Side-chain replacements in a minibinder against a DUF2141 protein

The starting design was a 70-residue minibinder that laid two helices against a DUF2141 domain-containing protein from Alphaproteobacteria. Structures and binding outcomes alike were estimated by computation, and none was measured.

Target sequence: MFKSLIAAALLGLAATAANAETASLTIVCDNLKPQGKVLIAIFNSEAGYDGDKAVRYAAADVTGPQATVTVDGLVPGEYGLKMFHDVDGDGKMGMNPFGMPTEPFAFSNNAKGTMGPAGWDAAHFTVVAPVTTQNIAF

Starting design: SAEERGKREVRILQRTYRILKRRAIRIARRMREEGEKEEDVIAAEILKGQLNYIDMLIFEINFKIHLANQ

Predicted structure:
Amino acid sequence: MFKSLIAAALLGLAATAANAETASLTIVCDNLKPQGKVLIAIFNSEAGYDGDKAVRYAAADVTGPQATVTVDGLVPGEYGLKMFHDVDGDGKMGMNPFGMPTEPFAFSNNAKGTMGPAGWDAAHFTVVAPVTTQNIAF
Amino acid sequence: SAEERGKREVRILQRTYRILKRRAIRIARRMREEGEKEEDVIAAEILKGQLNYIDMLIFEINFKIHLANQ
């Protein structure tokens, strides 16, 4: 009885260790005004990306024309990013009287949408261990 | 609660997004099939801006909910 519990615990630990491999994602955001924050939503599926169900969020203060964010502990796989530069730091996207956003925004792969936001097909990319990099121009 | 109000706002914005997206697709199809009229070009550009704005607004609300739940 006691030896069987130890064996079950060891099998559980082994399975956990086999699934523990992770990657880091470095996001280099360029062409920024040196103020406010870049806010980043990270998605790991098309359904999540289209449904705005992020698995991780990140933010960085913008003190120069470039801001860099590193996100650790990602399971390798397919990801997509939505980002905006909250220029005034209030956490709100502004809109002008013509119904257009007043703050810069971007998507992974520097993807551009033809009828609004960039879709998953253009934005998704593979995260691999140990580090994957996305270079984003705002 | 603030989270419940935020989630309700997200649902409303997602519905609005779908309505505007369908309109944008219809205009794009008309321009492809019948030629680019100036009023359709202007409407399409406004709709693209509105769709991007709504997508980013949903992002903002979900981000605030995430921060409040940390």

Helix 2 supplied most of the interface. Binder M56, F59, F63 and H66 lay along the target's strands, while N52, Y53 and E60 met the neighbouring loops. Binder D55 formed a salt bridge with target K82, close to the like-charged target D52. From helix 1, Y17 rested on target P117, and Q14 and K21 hydrogen-bonded to the backbones of target G51 and M115, respectively. Each trial made one replacement in the current lead, the best design up to that point.

1. The F63A variant was predicted to bind the target far worse than the starting design. On helix 2, F63 had covered target L39 and Y57, and with alanine there the binder could not be placed with confidence. A methyl group probably could not span the hydrophobic strand surface that the ring had covered. The starting design remained the current lead.

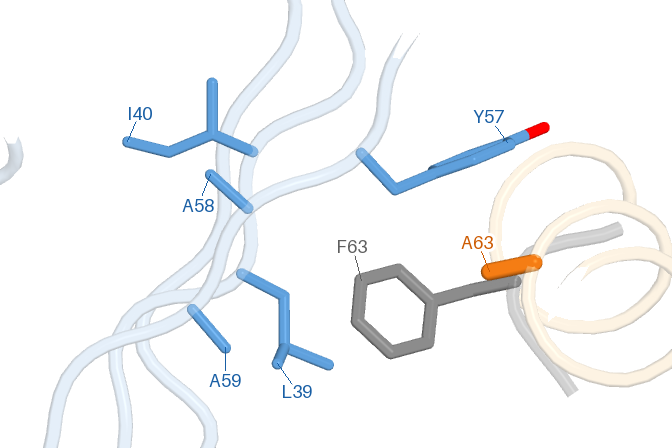
F63A near target L39, I40, Y57, A58 and A59, with the old side chain in gray, the new one in orange and target residues in blue. Only one of the repeated predictions is pictured each time, with dashes for its possible hydrogen bonds; the description keeps to bonds found in a majority of the models.

2. Applied to the current lead, A24L was predicted to be strongly beneficial for binding. The alanine on helix 1 had only grazed target M115, whereas leucine settled against it. The longer nonpolar side chain plausibly filled a gap and buried more of this loop methionine. A24L was carried forward.

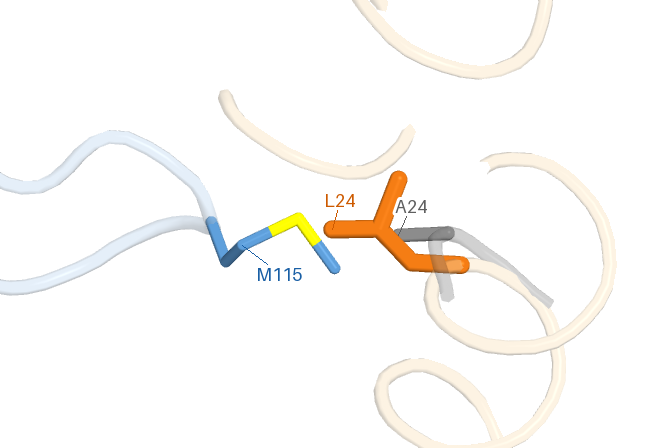
A24L beside target M115.

3. With F59D, the binder's expected engagement with the target was impaired. F59 on helix 2 had sat among target L39, I40, A41, Y57, K82, M83 and F84. Aspartate held no lasting contact, and the binder adopted a different pose. Burying a carboxylate on this largely nonpolar patch was probably too costly, even with target K82 nearby. F59 was retained.

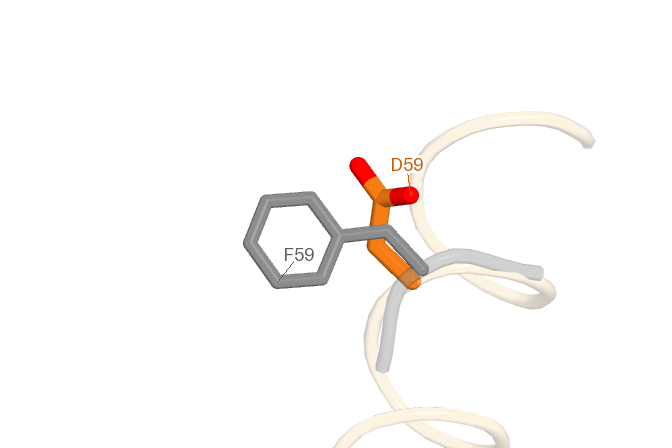
F59D, with the old binder laid onto the new pose and no target residue close enough to be drawn.

4. Computed against the current lead, Y53K came out flat for binding. The helix 2 tyrosine had lain across target M93, G94, M95 and P101, while lysine found no stable partner. Binder M56 also lost its contact with target F107, and binder E60 its hydrogen bond to the target M93 backbone. These losses apparently cost little, which the contacts alone did not explain. The replacement was not kept.

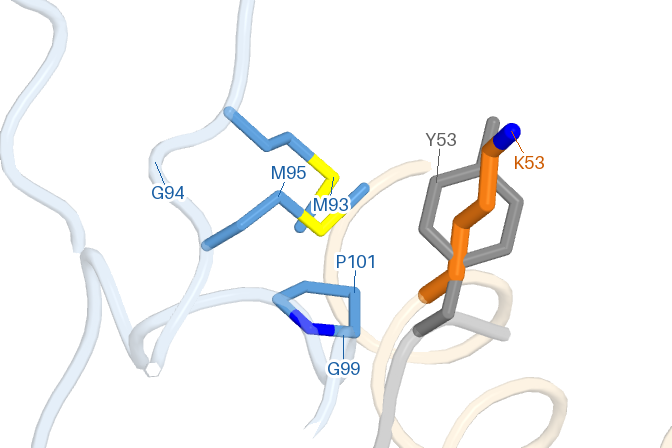
Y53K with target M93, G94, M95, G99 and P101.

5. The F63L variant was modelled as binding far worse than the current lead. Leucine still touched target L39 and Y57, as phenylalanine had, although the distant hydrogen bond from binder Q14 to target D52 disappeared. The local contacts did not account for so large a drop. Together with trial 1, the result suggested that this site needed the size or flat face of an aromatic ring as well as hydrophobicity. F63 stayed.

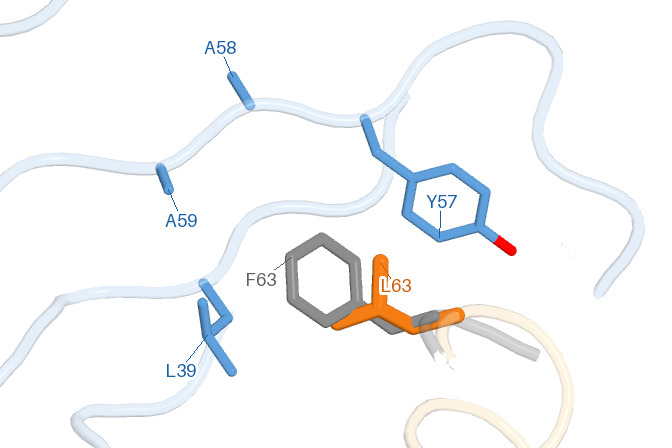
F63L facing target L39, Y57, A58 and A59.

6. In this binder, L57K was predicted to benefit binding. Leucine at this helix 2 position had made no consistent contact with the target, and lysine only brushed target M93. So light a touch did not explain the gain, though a charged side chain may have suited a partly exposed position better. L57K joined A24L in the current lead.

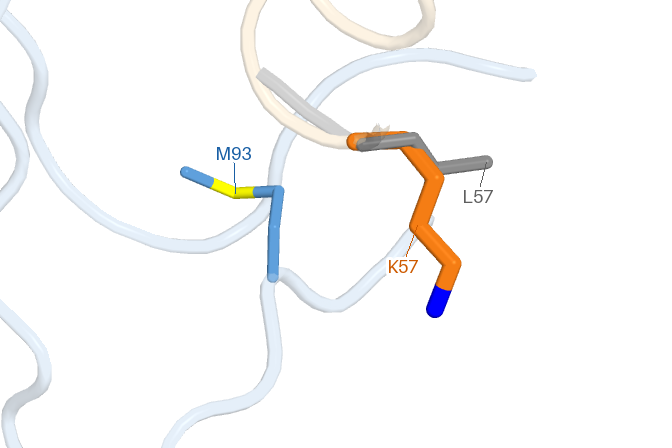
L57K beside target M93.

7. When the binder took on I25H, its predicted engagement was preserved. Isoleucine on helix 1 had scarcely reached target M115, and histidine made fuller contact with it. Binder L24 already lay against that methionine, so further coverage by a more polar ring may have had little to add. The current lead kept I25.

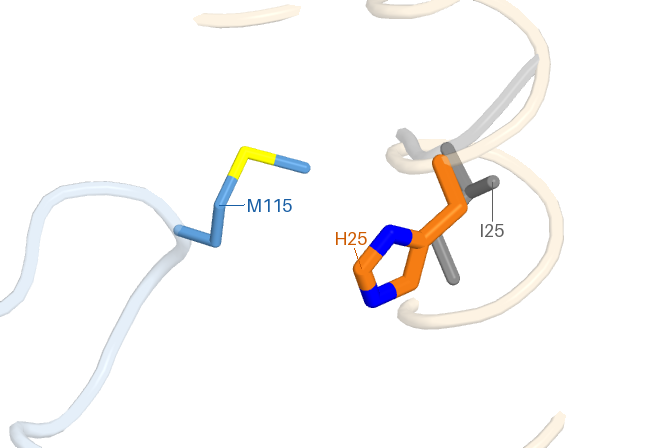
I25H next to target M115.

8. For M56E versus the current lead, the computed outcome was strongly negative. M56 on helix 2 had nestled among target F84, M93, F105 and F107, of which glutamate retained only M93 and F105. Binder F59 gained target F105, but binder A28, K48 and L51 lost their packing against target M115, T114 and G116, respectively. Flexible, nonpolar methionine likely suited this aromatic pocket, whereas a charge would have had to shed water to enter it. The replacement was dropped.

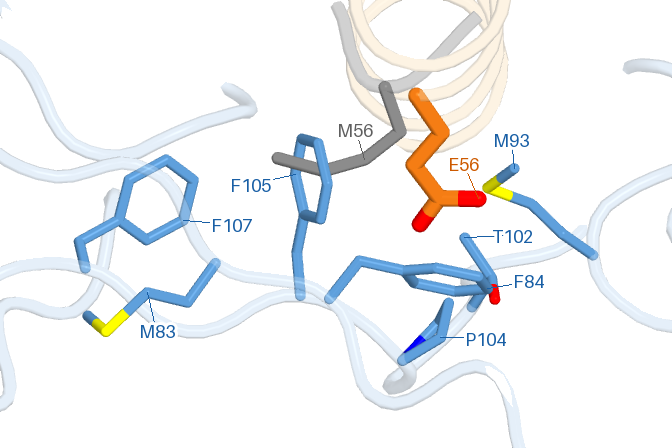
M56E among target residues including F84, M93, F105 and F107.

9. The Y53W variant was predicted to bind about as well as the current lead. Tryptophan kept the tyrosine's contacts with target M95 and P101 but gave up M93 and G94. A larger ring seemed to offer no advantage on this loop surface, and Y53 stayed.

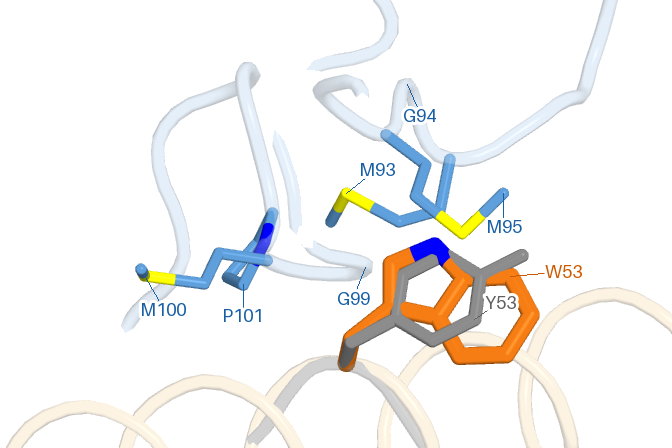
Y53W with target loop residues including M93, G94, M95 and P101.

10. Applied to the current lead, Y53T was neutral for predicted binding. Of the tyrosine's partners, threonine kept only target M95, and it added a hydrogen bond to the backbone of target G99. Binder N52 lost contact with target P101. The new bond might have offset the lost packing, but the lysine and tryptophan results pointed more simply to a tolerant position. Y53T was not carried forward.

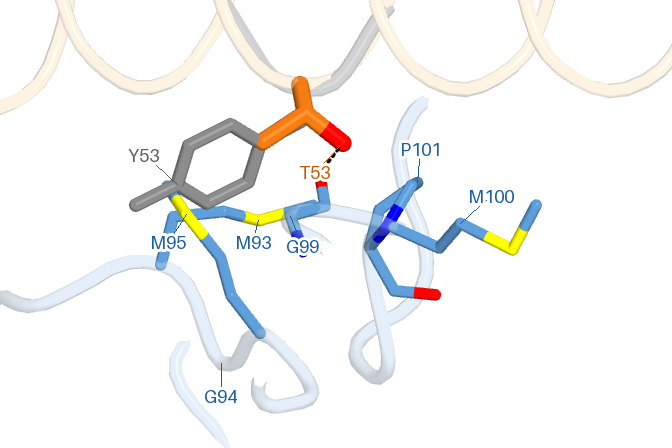
Y53T near target residues including M93, M95, G99 and P101.

11. With Q14K in place, engagement was expected to hold steady. Glutamine on helix 1 had hydrogen-bonded to both target D52 and the target G51 backbone, and lysine kept only the backbone bond. Elsewhere, binder Q50 gained a hydrogen bond to the target F98 backbone, and binder N52 came away from target P101. A positive charge near the target aspartate brought no evident benefit, perhaps because water screened it. Q14 was retained.

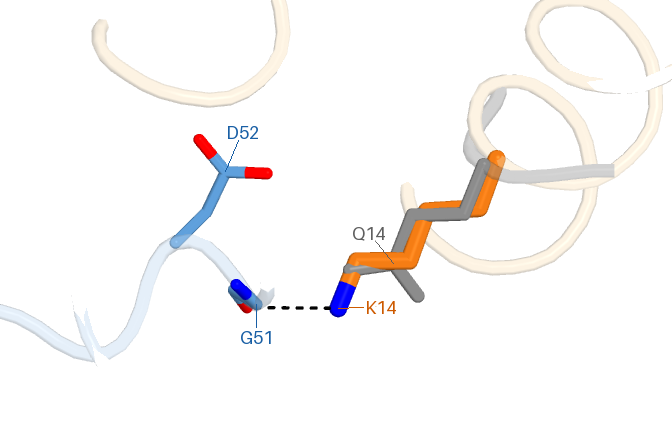
Q14K beside target G51 and D52.

12. The computed comparison of I25L with the current lead was flat. Leucine, like isoleucine, only skimmed target M115. Taken with the histidine variant, this suggested that binder position 25 lay at the margin of the interface, where side-chain shape mattered little. The current lead was unchanged.

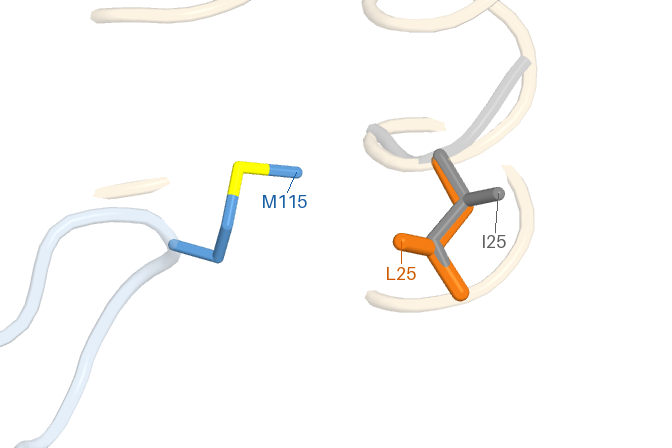
I25L near target M115.

13. The L24F variant bound about the same as the current lead in the prediction. Phenylalanine rested on target M115 as leucine had. Binder K48 gained contact with target G116 but lost its hydrogen bond to the target T114 backbone, and binder Q50 bonded to the target F98 backbone. Binder Q14 lost its bond to target G51, and binder A28 its contact with target M115. Either large nonpolar residue appeared able to cover the methionine that alanine had hardly reached. L24 stayed.

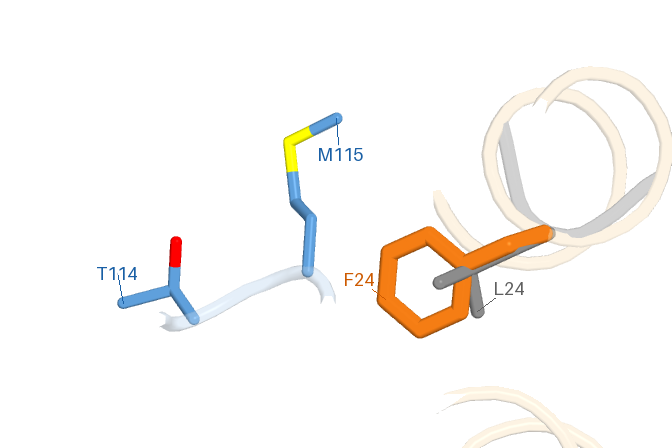
L24F with target T114 and M115.

14. In this binder, H66F was predicted to be neutral. Near the end of helix 2, both rings leaned on target Y57. Binder Q50 gained a hydrogen bond to the target F98 backbone, while binder N52 lost target P101. Greater hydrophobicity at this end of the interface seemed to add little, and the replacement was set aside.

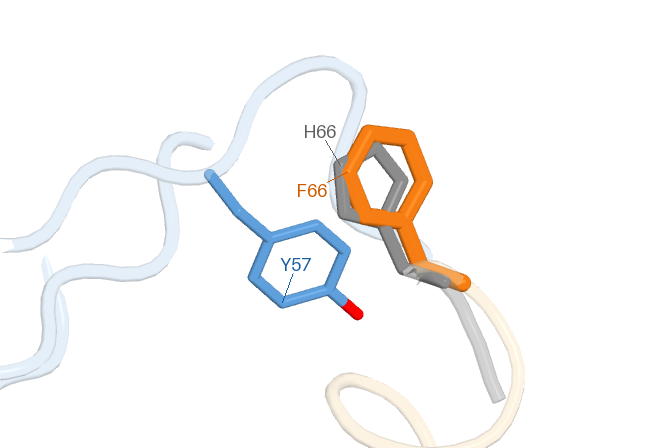
H66F beside target Y57.

15. When the binder took on Q50R, its modelled engagement was maintained. Glutamine and arginine at this helix 2 position both lay against target G99. Either could presumably rest on that glycine, and the added charge found no acidic partner. The current lead kept Q50.

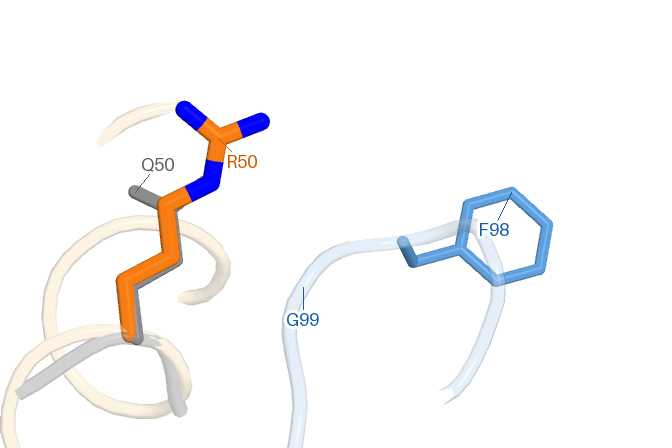
Q50R next to target F98 and G99.

16. Computed against the current lead, H66D made no clear difference to binding. Aspartate maintained the histidine's contact with target Y57. Unlike binder positions 56 and 59, this site accepted a carboxylate, probably because the end of the helix remained accessible to water. H66 was retained.

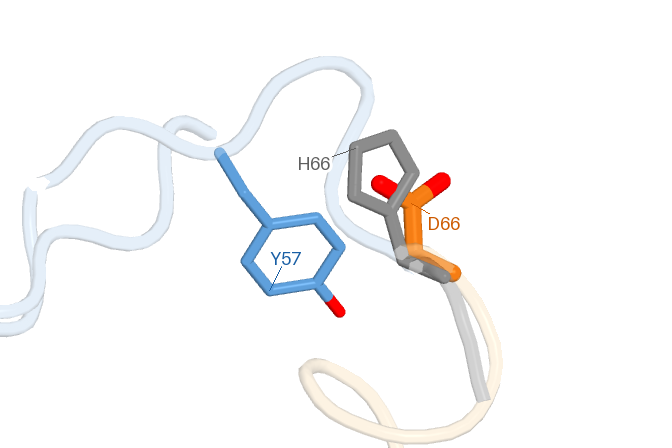
H66D near target Y57.

17. The I46F variant was predicted to bind much like the current lead. Isoleucine on helix 2 had made glancing contact with target F98 and M100, and phenylalanine only grazed F98. The two rings apparently did not meet closely enough for useful aromatic packing. The replacement was not kept.

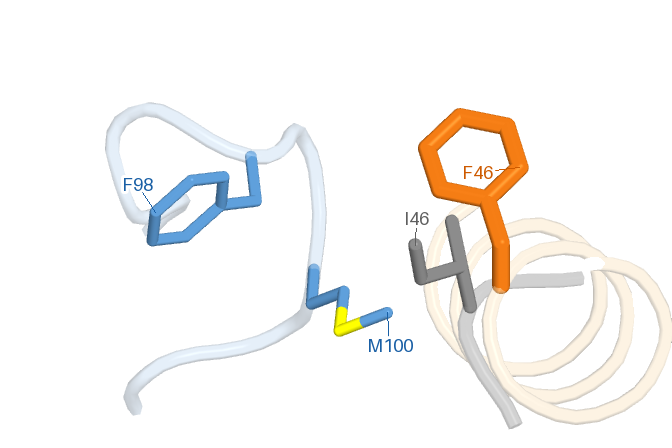
I46F with target F98 and M100.

The best design overall was A24L+L57K. It was predicted to bind far better than the starting design, and its interface was modelled with confidence.

Final design: SAEERGKREVRILQRTYRILKRRLIRIARRMREEGEKEEDVIAAEILKGQLNYIDMKIFEINFKIHLANQ

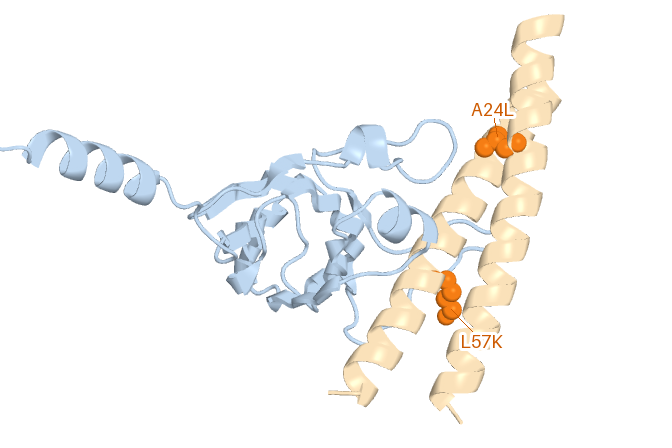
The whole final complex, with the target in pale blue, the binder in pale orange and the A24L+L57K side chains as orange spheres.

For this target, the predictions favored a nonpolar ridge on helix 2, formed by binder M56, F59 and F63. Methionine suited the pocket of target F84, M93, F105 and F107, and the phenylalanines suited the strand surface around target L39 and Y57. On helix 1, they favored a large nonpolar residue at position 24, leucine or phenylalanine, to cover target M115. Lysine was preferred to leucine at binder position 57, for reasons the contacts left unclear. Hydrogen bonds to the target's loop backbones and the salt bridge from binder D55 to target K82 surrounded this core, though their individual contributions were not isolated.

Binder positions 14, 25, 46, 50, 53 and 66 tolerated the replacements tried without a predicted gain. The changes to avoid, according to the predictions, were an acidic side chain at position 56 or 59 and a smaller aliphatic one in place of the ring at position 63.